Target, a CMP/dCMP-type deaminase domain-containing protein from Pseudomonadota: MSAQAEPVLGDVDTGHLRRAIALSAHGRSRGNRPFGAVIVAGDGAVLAEAWCNTTETGDCTGHAETTAVRLASPQHGREALARATLYSSAEPCVMCAGAIFWAGIGRVVYGIDAVRLRHYRGERLDQRDAELSCRDVFAAAPIAITCIGPVLADEAAAVHEGAWKV

Starting minibinder: QDDDSEDDRRQRRILRRIMRKPLRATRREERRLERQLEELEREAAAGGGGDDSEEVRKERREQMRRARRQLQSVRRYIKFFRDWLRDHQ

Backbone model:
Amino acid sequence: MSAQAEPVLGDVDTGHLRRAIALSAHGRSRGNRPFGAVIVAGDGAVLAEAWCNTTETGDCTGHAETTAVRLASPQHGREALARATLYSSAEPCVMCAGAIFWAGIGRVVYGIDAVRLRHYRGERLDQRDAELSCRDVFAAAPIAITCIGPVLADEAAAVHEGAWKV
Amino acid sequence: QDDDSEDDRRQRRILRRIMRKPLRATRREERRLERQLEELEREAAAGGGGDDSEEVRKERREQMRRARRQLQSVRRYIKFFRDWLRDHQ
């Protein structure tokens, strides 16, 4: 069985993931690193849309996923978020995985995986991520978090061309 | 200085390409959802004369609610993509 053939979950999921990818492009056009996220309720309502804003705000924790969680969590209960999906243009980092866990979000779909993204980040120490998988964080959670990715990996990767210092 | 100008043009080309594909896909989804909602509305009018069971009516209402929410989100995305492409010519 091919692990890379894991499901494209349908037009609804790919539509929201493409929205997250578009938000990553928007954030980049504003001078931020190119990451985007969308949180969608089980009934299809969009609960949050965000992009990485670390450059704009000086907040080193201002990732797309954490920003989306901060927007959604005060307005929606954990029961509703348990049925929500977070779509991220990229595999969440360990910090963002923790935010997703604390929000109670039950499902994550991401675009470009961390391994492929490291190709774009290069070797500069100020651009390298911590090499701890979001799946390790989710596996430690007492309630299952479904994690699906990479999905639309080439589309999600395109925004990183020329976006990182070499 | 000159690299920033050329870099800006290259970045804009890349980002516009990234925006156009989801716009086209989202417009197709909008049309699908509109057709779905129209069909559900026709079914409700035809079957609502009391022939449908409560379970059928409940399921139809839930399907209509989901379709309306999805359509709302899709229309927001279309507006965003169109506005963005207009602003980044």
């Amino acid at each position: 069985m091919s692990a890379q053939a894991e499901p494209v979950l349908g037009d609804v999921d790919t539509g929201h993931l493409r929205r997250a990818i578009a938000l990553s492009a928007h954030g980049r056009s504003r001078g931020n690193r190119p990451f985007g996220a969308v949180i969608v309720a089980g009934d299809g309502a969009v609960l949050a849309e965000a992009w990485c804003n670390t450059t704009e705000t000086g907040d080193c924790t201002g990732h797309a996923e954490t920003t989306a969680v901060r927007l959604a969590s005060p307005q929606h209960g954990r029961e509703a978020l348990a049925r929500a999906t977070l779509y991220s243009s990229a595999e969440p980092c360990v910090m963002c995985a923790g935010a997703i866990f604390w929000a109670g979000i039950g499902r994550v779909v991401y675009g470009i995986d961390a391994v492929r993204l490291r190709h774009y980040r290069g070797e500069r120490l100020d651009q390298r991520d911590a090499e701890l998988s979001c799946r390790d964080v989710f596996a430690a959670a007492p309630i299952a978090i479904t994690c699906i990715g990479p999905v639309l990996a080439d589309e999600a990767a395109a925004v990183h061309e020329g976006a990182w210092k070499v | 200085q000159d690299d920033d100008s050329e870099d800006d043009r290259r970045q804009r080309r890349i980002l516009r390409r990234i925006m156009r594909k989801p716009l086209r896909a989202t417009r197709r989804e909008e049309r699908r959802l509109e057709r779905q909602l129209e069909e559900l509305e026709r079914e409700a009018a035809a079957g609502g004369g009391g022939d449908d069971s409560e379970e059928v009516r409940k399921e139809r209402r839930e399907q209509m609610r989901r379709a309306r929410r999805q359509l709302q989100s899709v229309r927001r995305y279309i507006k965003f993509f169109r506005d963005w492409l207009r602003d980044h010519q």

The site lay mainly along a target helix bearing R18, R19, A22, A25, H26 and R28, with A158 and V159 alongside. The binder's first helix offered Q11, L15, I18, M19 and P22, and its second offered Y77, F80, F81 and W84. Every structure, and every gain, loss or tie described here, was a computational estimate rather than a measurement. Each trial was compared with the parent sequence, meaning the best design up to that point.

## Trial 1: Position 19

M19L seemed to diminish predicted affinity. Binder M19 had rested against target A22, and the leucine variant could not be placed reliably. Both side chains are hydrophobic, so shape may have mattered: methionine is slender and flexible, whereas leucine branches.

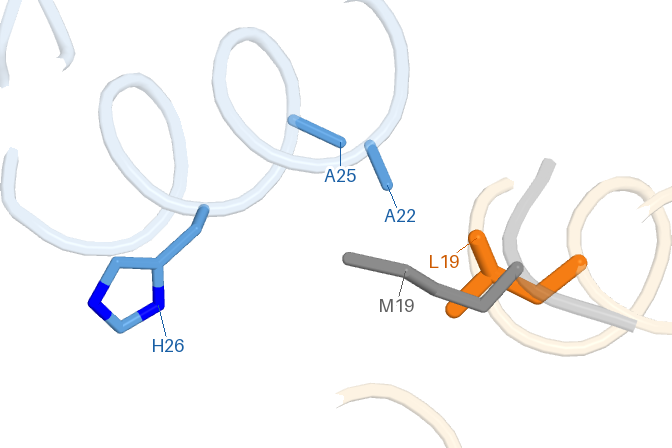
M19L laid onto the parent's pose near target A22, A25 and H26, with the old side chain gray, the new one orange and target residues blue. Throughout, dashed lines are the polar contacts of just the one model drawn; the text goes by what most predictions agree on, which may be fewer bonds.

## Trial 2: Positions 18, 21 and 69

Binding-wise, the I18L, K21Y, R69N variant was predicted to be impaired. Binder I18 had contacted target A158 and V159, while K21 and R69 had formed salt bridges with target E155 and D43. Neutral replacements could not keep those charge pairs, but with the variant's position uncertain, no single cause stood out.

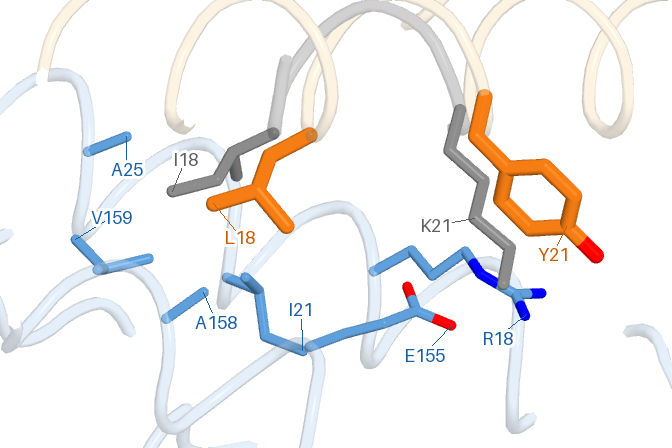
I18L and K21Y near target R18, E155, A158 and V159.

## Trial 3: Position 19

On the matter of M19E, modelled binding suffered badly. No dependable arrangement emerged. Glutamate put a charge where methionine had covered the methyl group of target A22, and the cost of shedding water there could explain why it fared worse than leucine.

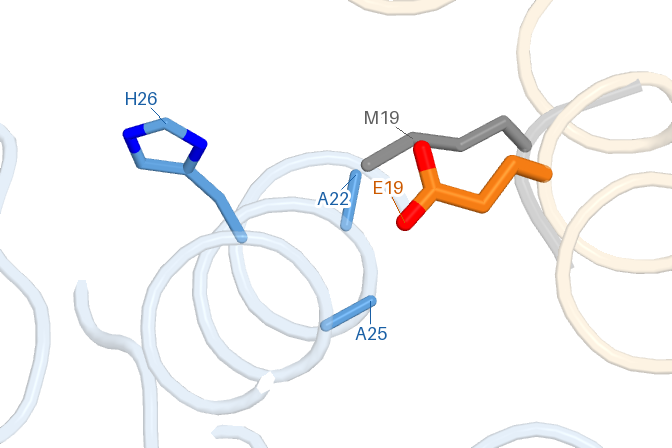
M19E laid onto the parent's pose near target A22, A25 and H26.

## Trial 4: Positions 11, 15 and 69

Checked by computation, Q11E with L15Y and R69L looked like a major downgrade. Binder Q11 had hydrogen-bonded to target R28, L15 had nestled among target A25, R28 and S29, and R69 had paired with target D43. Tyrosine may have been too bulky for leucine's niche, though the complex was too uncertain to tell.

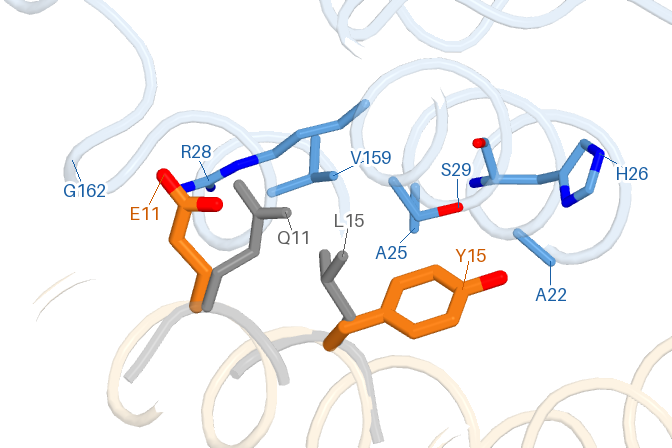
L15Y and Q11E near target A25, R28 and S29.

## Trial 5: Positions 18, 36, 69 and 77

Were the binder to take on I18V, Q36R, R69H and Y77N, the predicted result would be a large improvement in binding. This variant became the parent sequence.

Binder V18 kept isoleucine's contacts with target A158 and V159, while position 36 had no lasting contact before or after. H69 traded the salt bridge with target D43 for a hydrogen bond to its backbone and contact with target G44. N77 still met target R19 but gave up tyrosine's contacts with target H16 and V46. Elsewhere, binder I14, Q70 and F80 gained contacts with target E161, V12 and A22, respectively. Smaller side chains may have let the helices settle better, but no mutation could be credited alone.

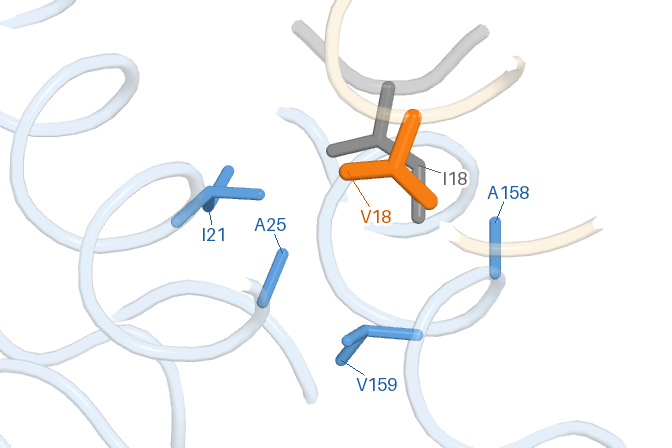
I18V near target I21, A25, A158 and V159.

## Trial 6: Position 69

H69Y appeared to weaken predicted affinity. Histidine had hydrogen-bonded to the backbone of target D43 and leaned on target G44, whereas tyrosine only grazed D43. The longer ring probably could not place its polar group against that loop. Binder F80 also exchanged target H26 for L23.

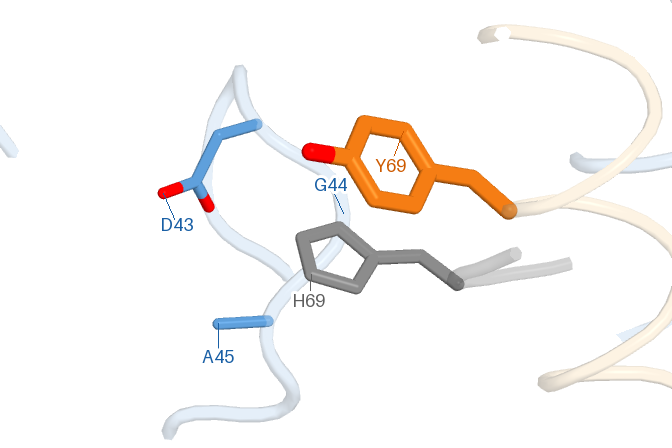
H69Y beside target D43, G44 and A45.

## Trial 7: Positions 14, 18 and 77

In binding terms, the I14F, V18M, N77Y variant was computed to be severely impaired. Binder I14 had touched target E161, V18 had met target A158 and V159, and N77 had lain against target R19. Every replacement was larger, which suggested crowding, but there was no trustworthy complex in which to confirm it.

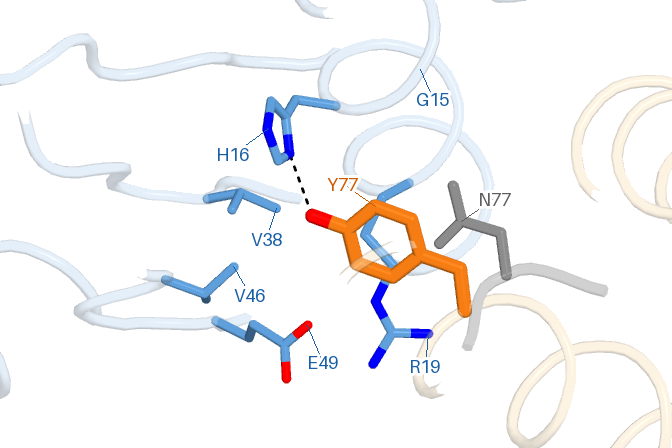
N77Y near target G15, H16, R19 and V46.

## Trial 8: Positions 17, 22 and 69

With R17K, P22K and H69L, predicted binding suffered heavily. Binder R17 had paired with target E161, P22 had touched target R18, and H69 had bonded to the backbone of target D43. Lysine at 22 could have repelled R18, and leucine's side chain cannot hydrogen-bond. Both explanations stayed tentative because the variant's placement was unresolved.

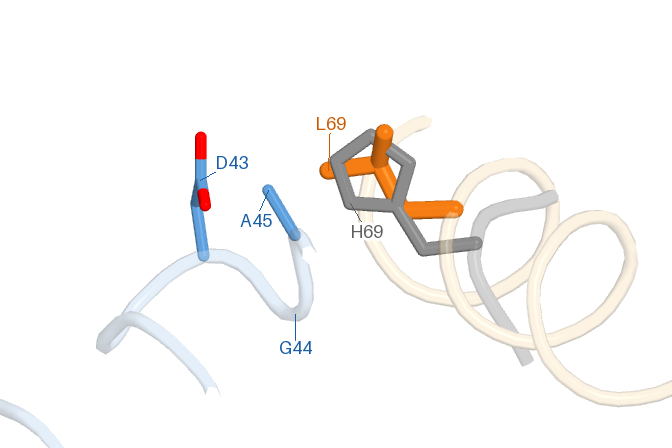
H69L laid onto the parent's pose beside target D43, G44 and A45.

## Trial 9: Position 32

Checked in silico, R32H looked like a downgrade. Binder R32 had formed a salt bridge with target D11, and histidine held no lasting contact. Being shorter and mostly uncharged, it was probably a poor partner for that aspartate.

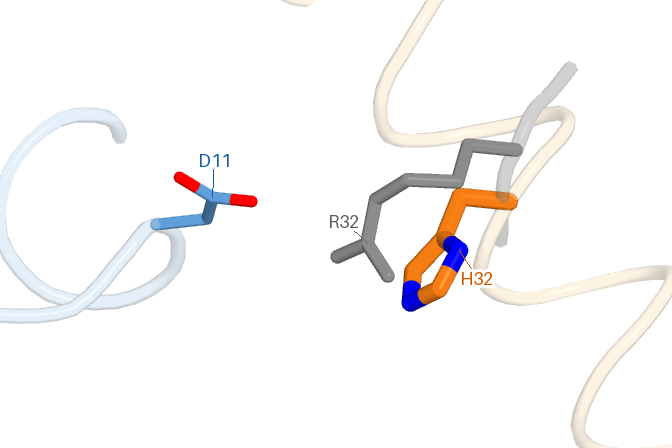
R32H near target D11.

## Trial 10: Positions 11, 15, 26 and 80

Adopting Q11N, L15K, T26A and F80L would, by prediction, bring a large loss of binding. Binder Q11 and L15 had gathered around target R28, T26 had skimmed target R18, and F80 had covered target R19, A22 and H26. A lysine beside R28 and the loss of an aromatic face were both plausible liabilities, but no reliable structure separated them.

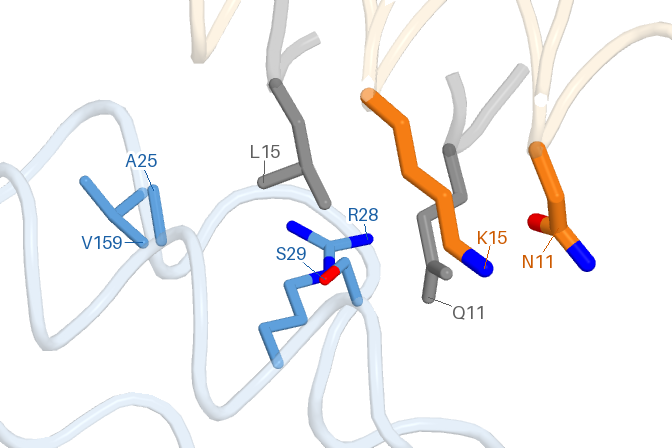
L15K and Q11N near target A25, R28 and S29.

## Trial 11: Position 22

P22V seemed to enhance predicted affinity, and it entered the parent sequence. Valine lay against target R18 just as proline had, while binder F80 lost contact with target A22 and H26, so the contacts did not explain the gain. Valine may have steadied the helix by restoring the backbone NH that proline lacks, without adding charge near R18 as lysine had.

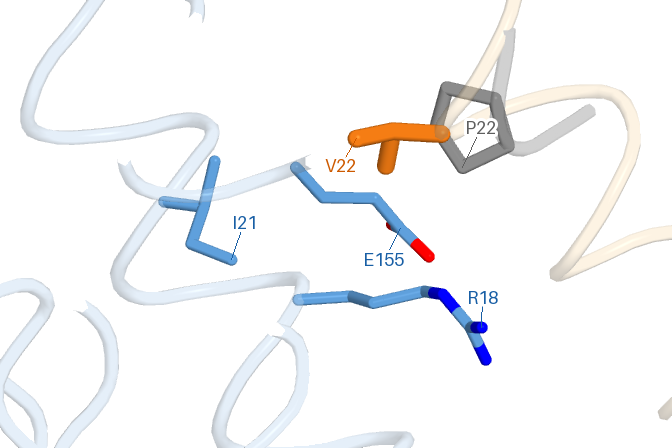
P22V near target R18, I21 and E155.

## Trial 12: Positions 7, 19, 25 and 80

As for binding, the D7H, M19Q, A25S, F80W variant was modelled as greatly impaired. Binder D7 had lacked a regular partner, but M19, A25 and F80 had touched target A22, R18 and R19, respectively. The variant found no convincing placement. A polar glutamine failing at 19 would fit the earlier trials, although the other mutations could equally have contributed.

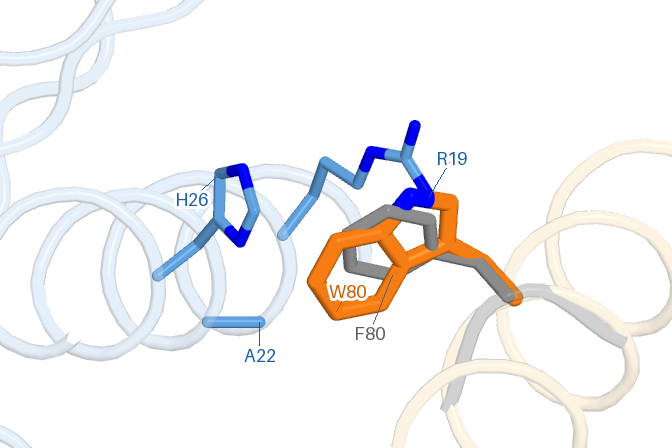
F80W laid onto the parent's pose near target R19, A22 and H26.

## Trial 13: Position 11

In the case of Q11E, predicted binding was essentially unaffected, and the mutation was not kept. The hydrogen bond to target R28 became a salt bridge, with the side chains still in contact. At an exposed site, water can offset much of a charge pair's attraction, which may explain the tie.

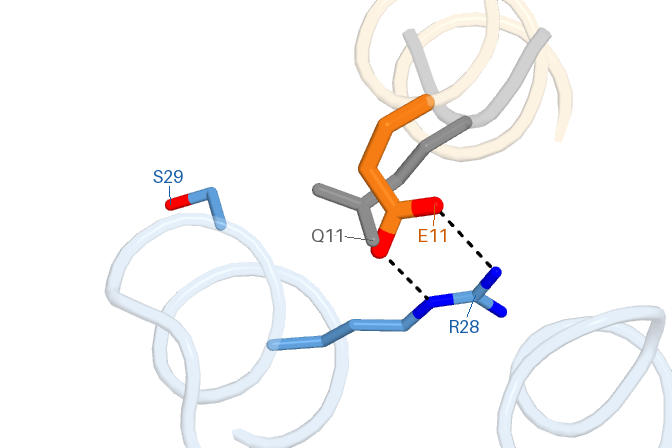
Q11E beside target R28 and S29.

## Trial 14: Positions 7, 11 and 84

Run through the calculation, D7T with Q11I and W84F looked like a steep downgrade. Binder D7 had held no stable contact, while Q11 and W84 had hydrogen-bonded to target R28 and H26. Neither isoleucine nor phenylalanine can make such side-chain bonds, a possible reason why no credible complex formed.

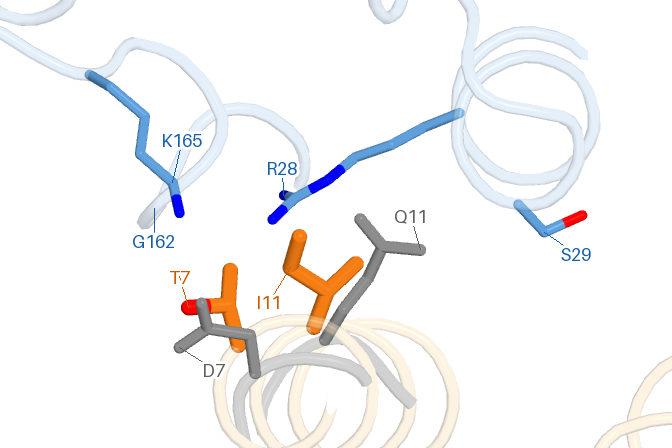
Q11I and D7T laid onto the parent's pose near target R28, S29, G162 and K165.

## Trial 15: Position 26

Were the binder to acquire T26F, the expected result would be a loss of binding. Threonine had only brushed target R18, whereas phenylalanine pressed against target R18 and A22, and the binder shifted. New contacts appeared, including a salt bridge from binder K21 to target E161, but binder Q11 lost target R28 and L15 lost target A25. The ring apparently gained its place at the expense of the fit further along the helix.

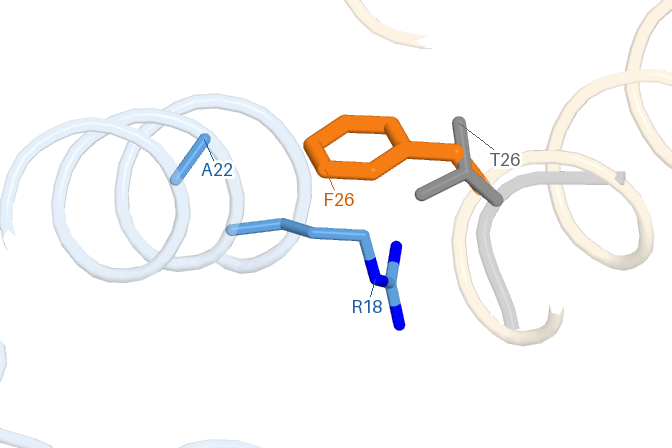
T26F near target R18 and A22, with the old binder laid onto the new pose.

## Trial 16: Positions 11, 29 and 70

Q11E, E29D and Q70A together seemed to raise predicted affinity, and all were carried into the parent sequence. Binder E11 again paired with target R28. Binder E29 had sat against the like-charged target D11, whereas the shorter D29 formed a salt bridge with target R18. A70 retained only a trace of glutamine's contact with target V12. Binder F81 gained target R18, and I14 loosened from target E161.

Since Q11E alone had been neutral, exchanging repulsion for attraction at 29 was an appealing explanation, but it was never tested apart from the other mutations.

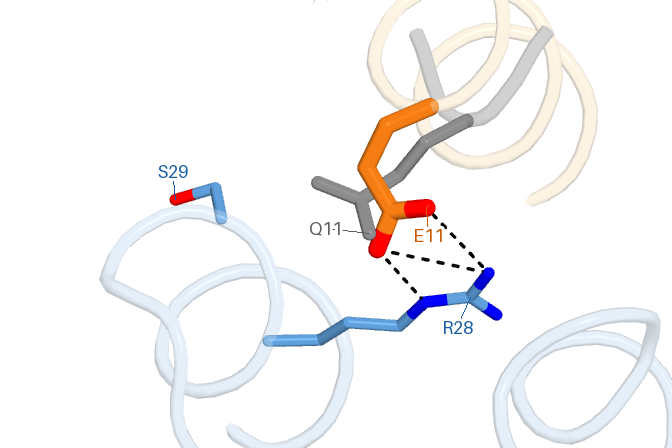
Q11E beside target R28 and S29.

## Trial 17: Positions 64, 73 and 84

For binding, the M64V, S73A, W84F variant was predicted to be sharply impaired. Binder position 64 had no persistent contact either way, and position 73 lost only a glancing touch on target H16. F84 lay against target A25 and H26 but lacked tryptophan's hydrogen bond to H26. That bond was the most visible loss, though effects on the binder's own fold could not be excluded.

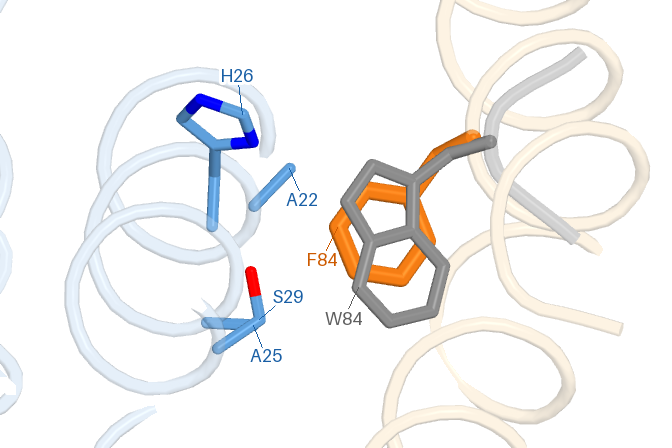
W84F near target A22, A25, H26 and S29.

## Trial 18: Position 14

On the matter of I14A, computed binding suffered greatly. Isoleucine had only lightly touched target R28 and E161, and alanine held no contact. Binder V18 also lost target V159, and binder D29 came near the like-charged target D11. The direct contacts hardly explained so large a drop, so I14 may have helped seat the helix as a whole.

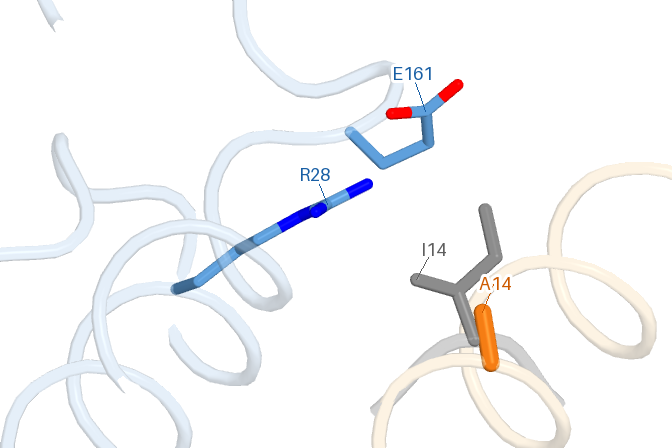
I14A near target R28 and E161.

## The resulting design

The best design came from trial 16 and carried Q11E, I18V, P22V, E29D, Q36R, R69H, Q70A and Y77N. Its interface was modelled with confidence, and its predicted binding was far better than that of the start.

Final sequence: QDDDSEDDRRERRILRRVMRKVLRATRRDERRLERRLEELEREAAAGGGGDDSEEVRKERREQMRRARHALQSVRRNIKFFRDWLRDHQ

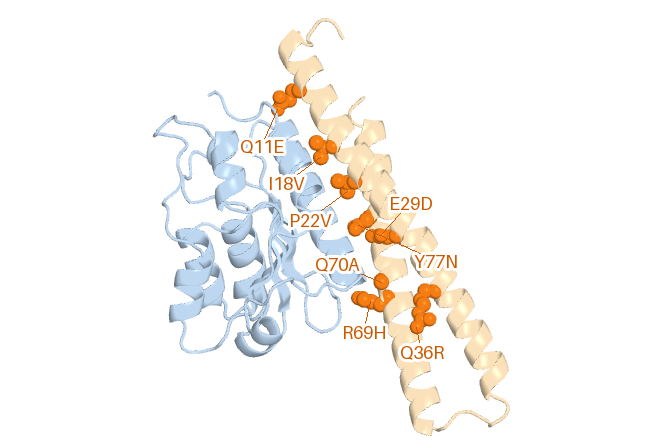
The whole final complex, with the target pale blue, the binder pale orange and side chains that differ from the start as orange spheres.

## What the target wants

The predictions favored a nonpolar center on the binder's first helix: L15 by target A25, R28 and S29, V18 on target A158 and V159, flexible M19 on target A22, and valine rather than proline at 22, against target R18. I14 mattered despite its slight contacts.

Around that center, the favored design matched charges, with binder D29 facing target R18 and binder R32 facing target D11. Glutamine and glutamate served about equally at binder position 11, opposite target R28.

On the second helix, binder F80 and F81 covered target A22 and the nearby arginines, W84 hydrogen-bonded to target H26, and compact N77 bonded to target R19 and the backbone of target G15. These assignments were less certain, since none was varied alone. Histidine outperformed tyrosine at binder position 69, although it was not among the final design's main contacts.

The predictions argued against leucine or glutamate at binder position 19, a bulky ring at 26, alanine at 14, and histidine in place of R32. They favored side chains that preserved the seating of the helices over extra contacts that displaced them.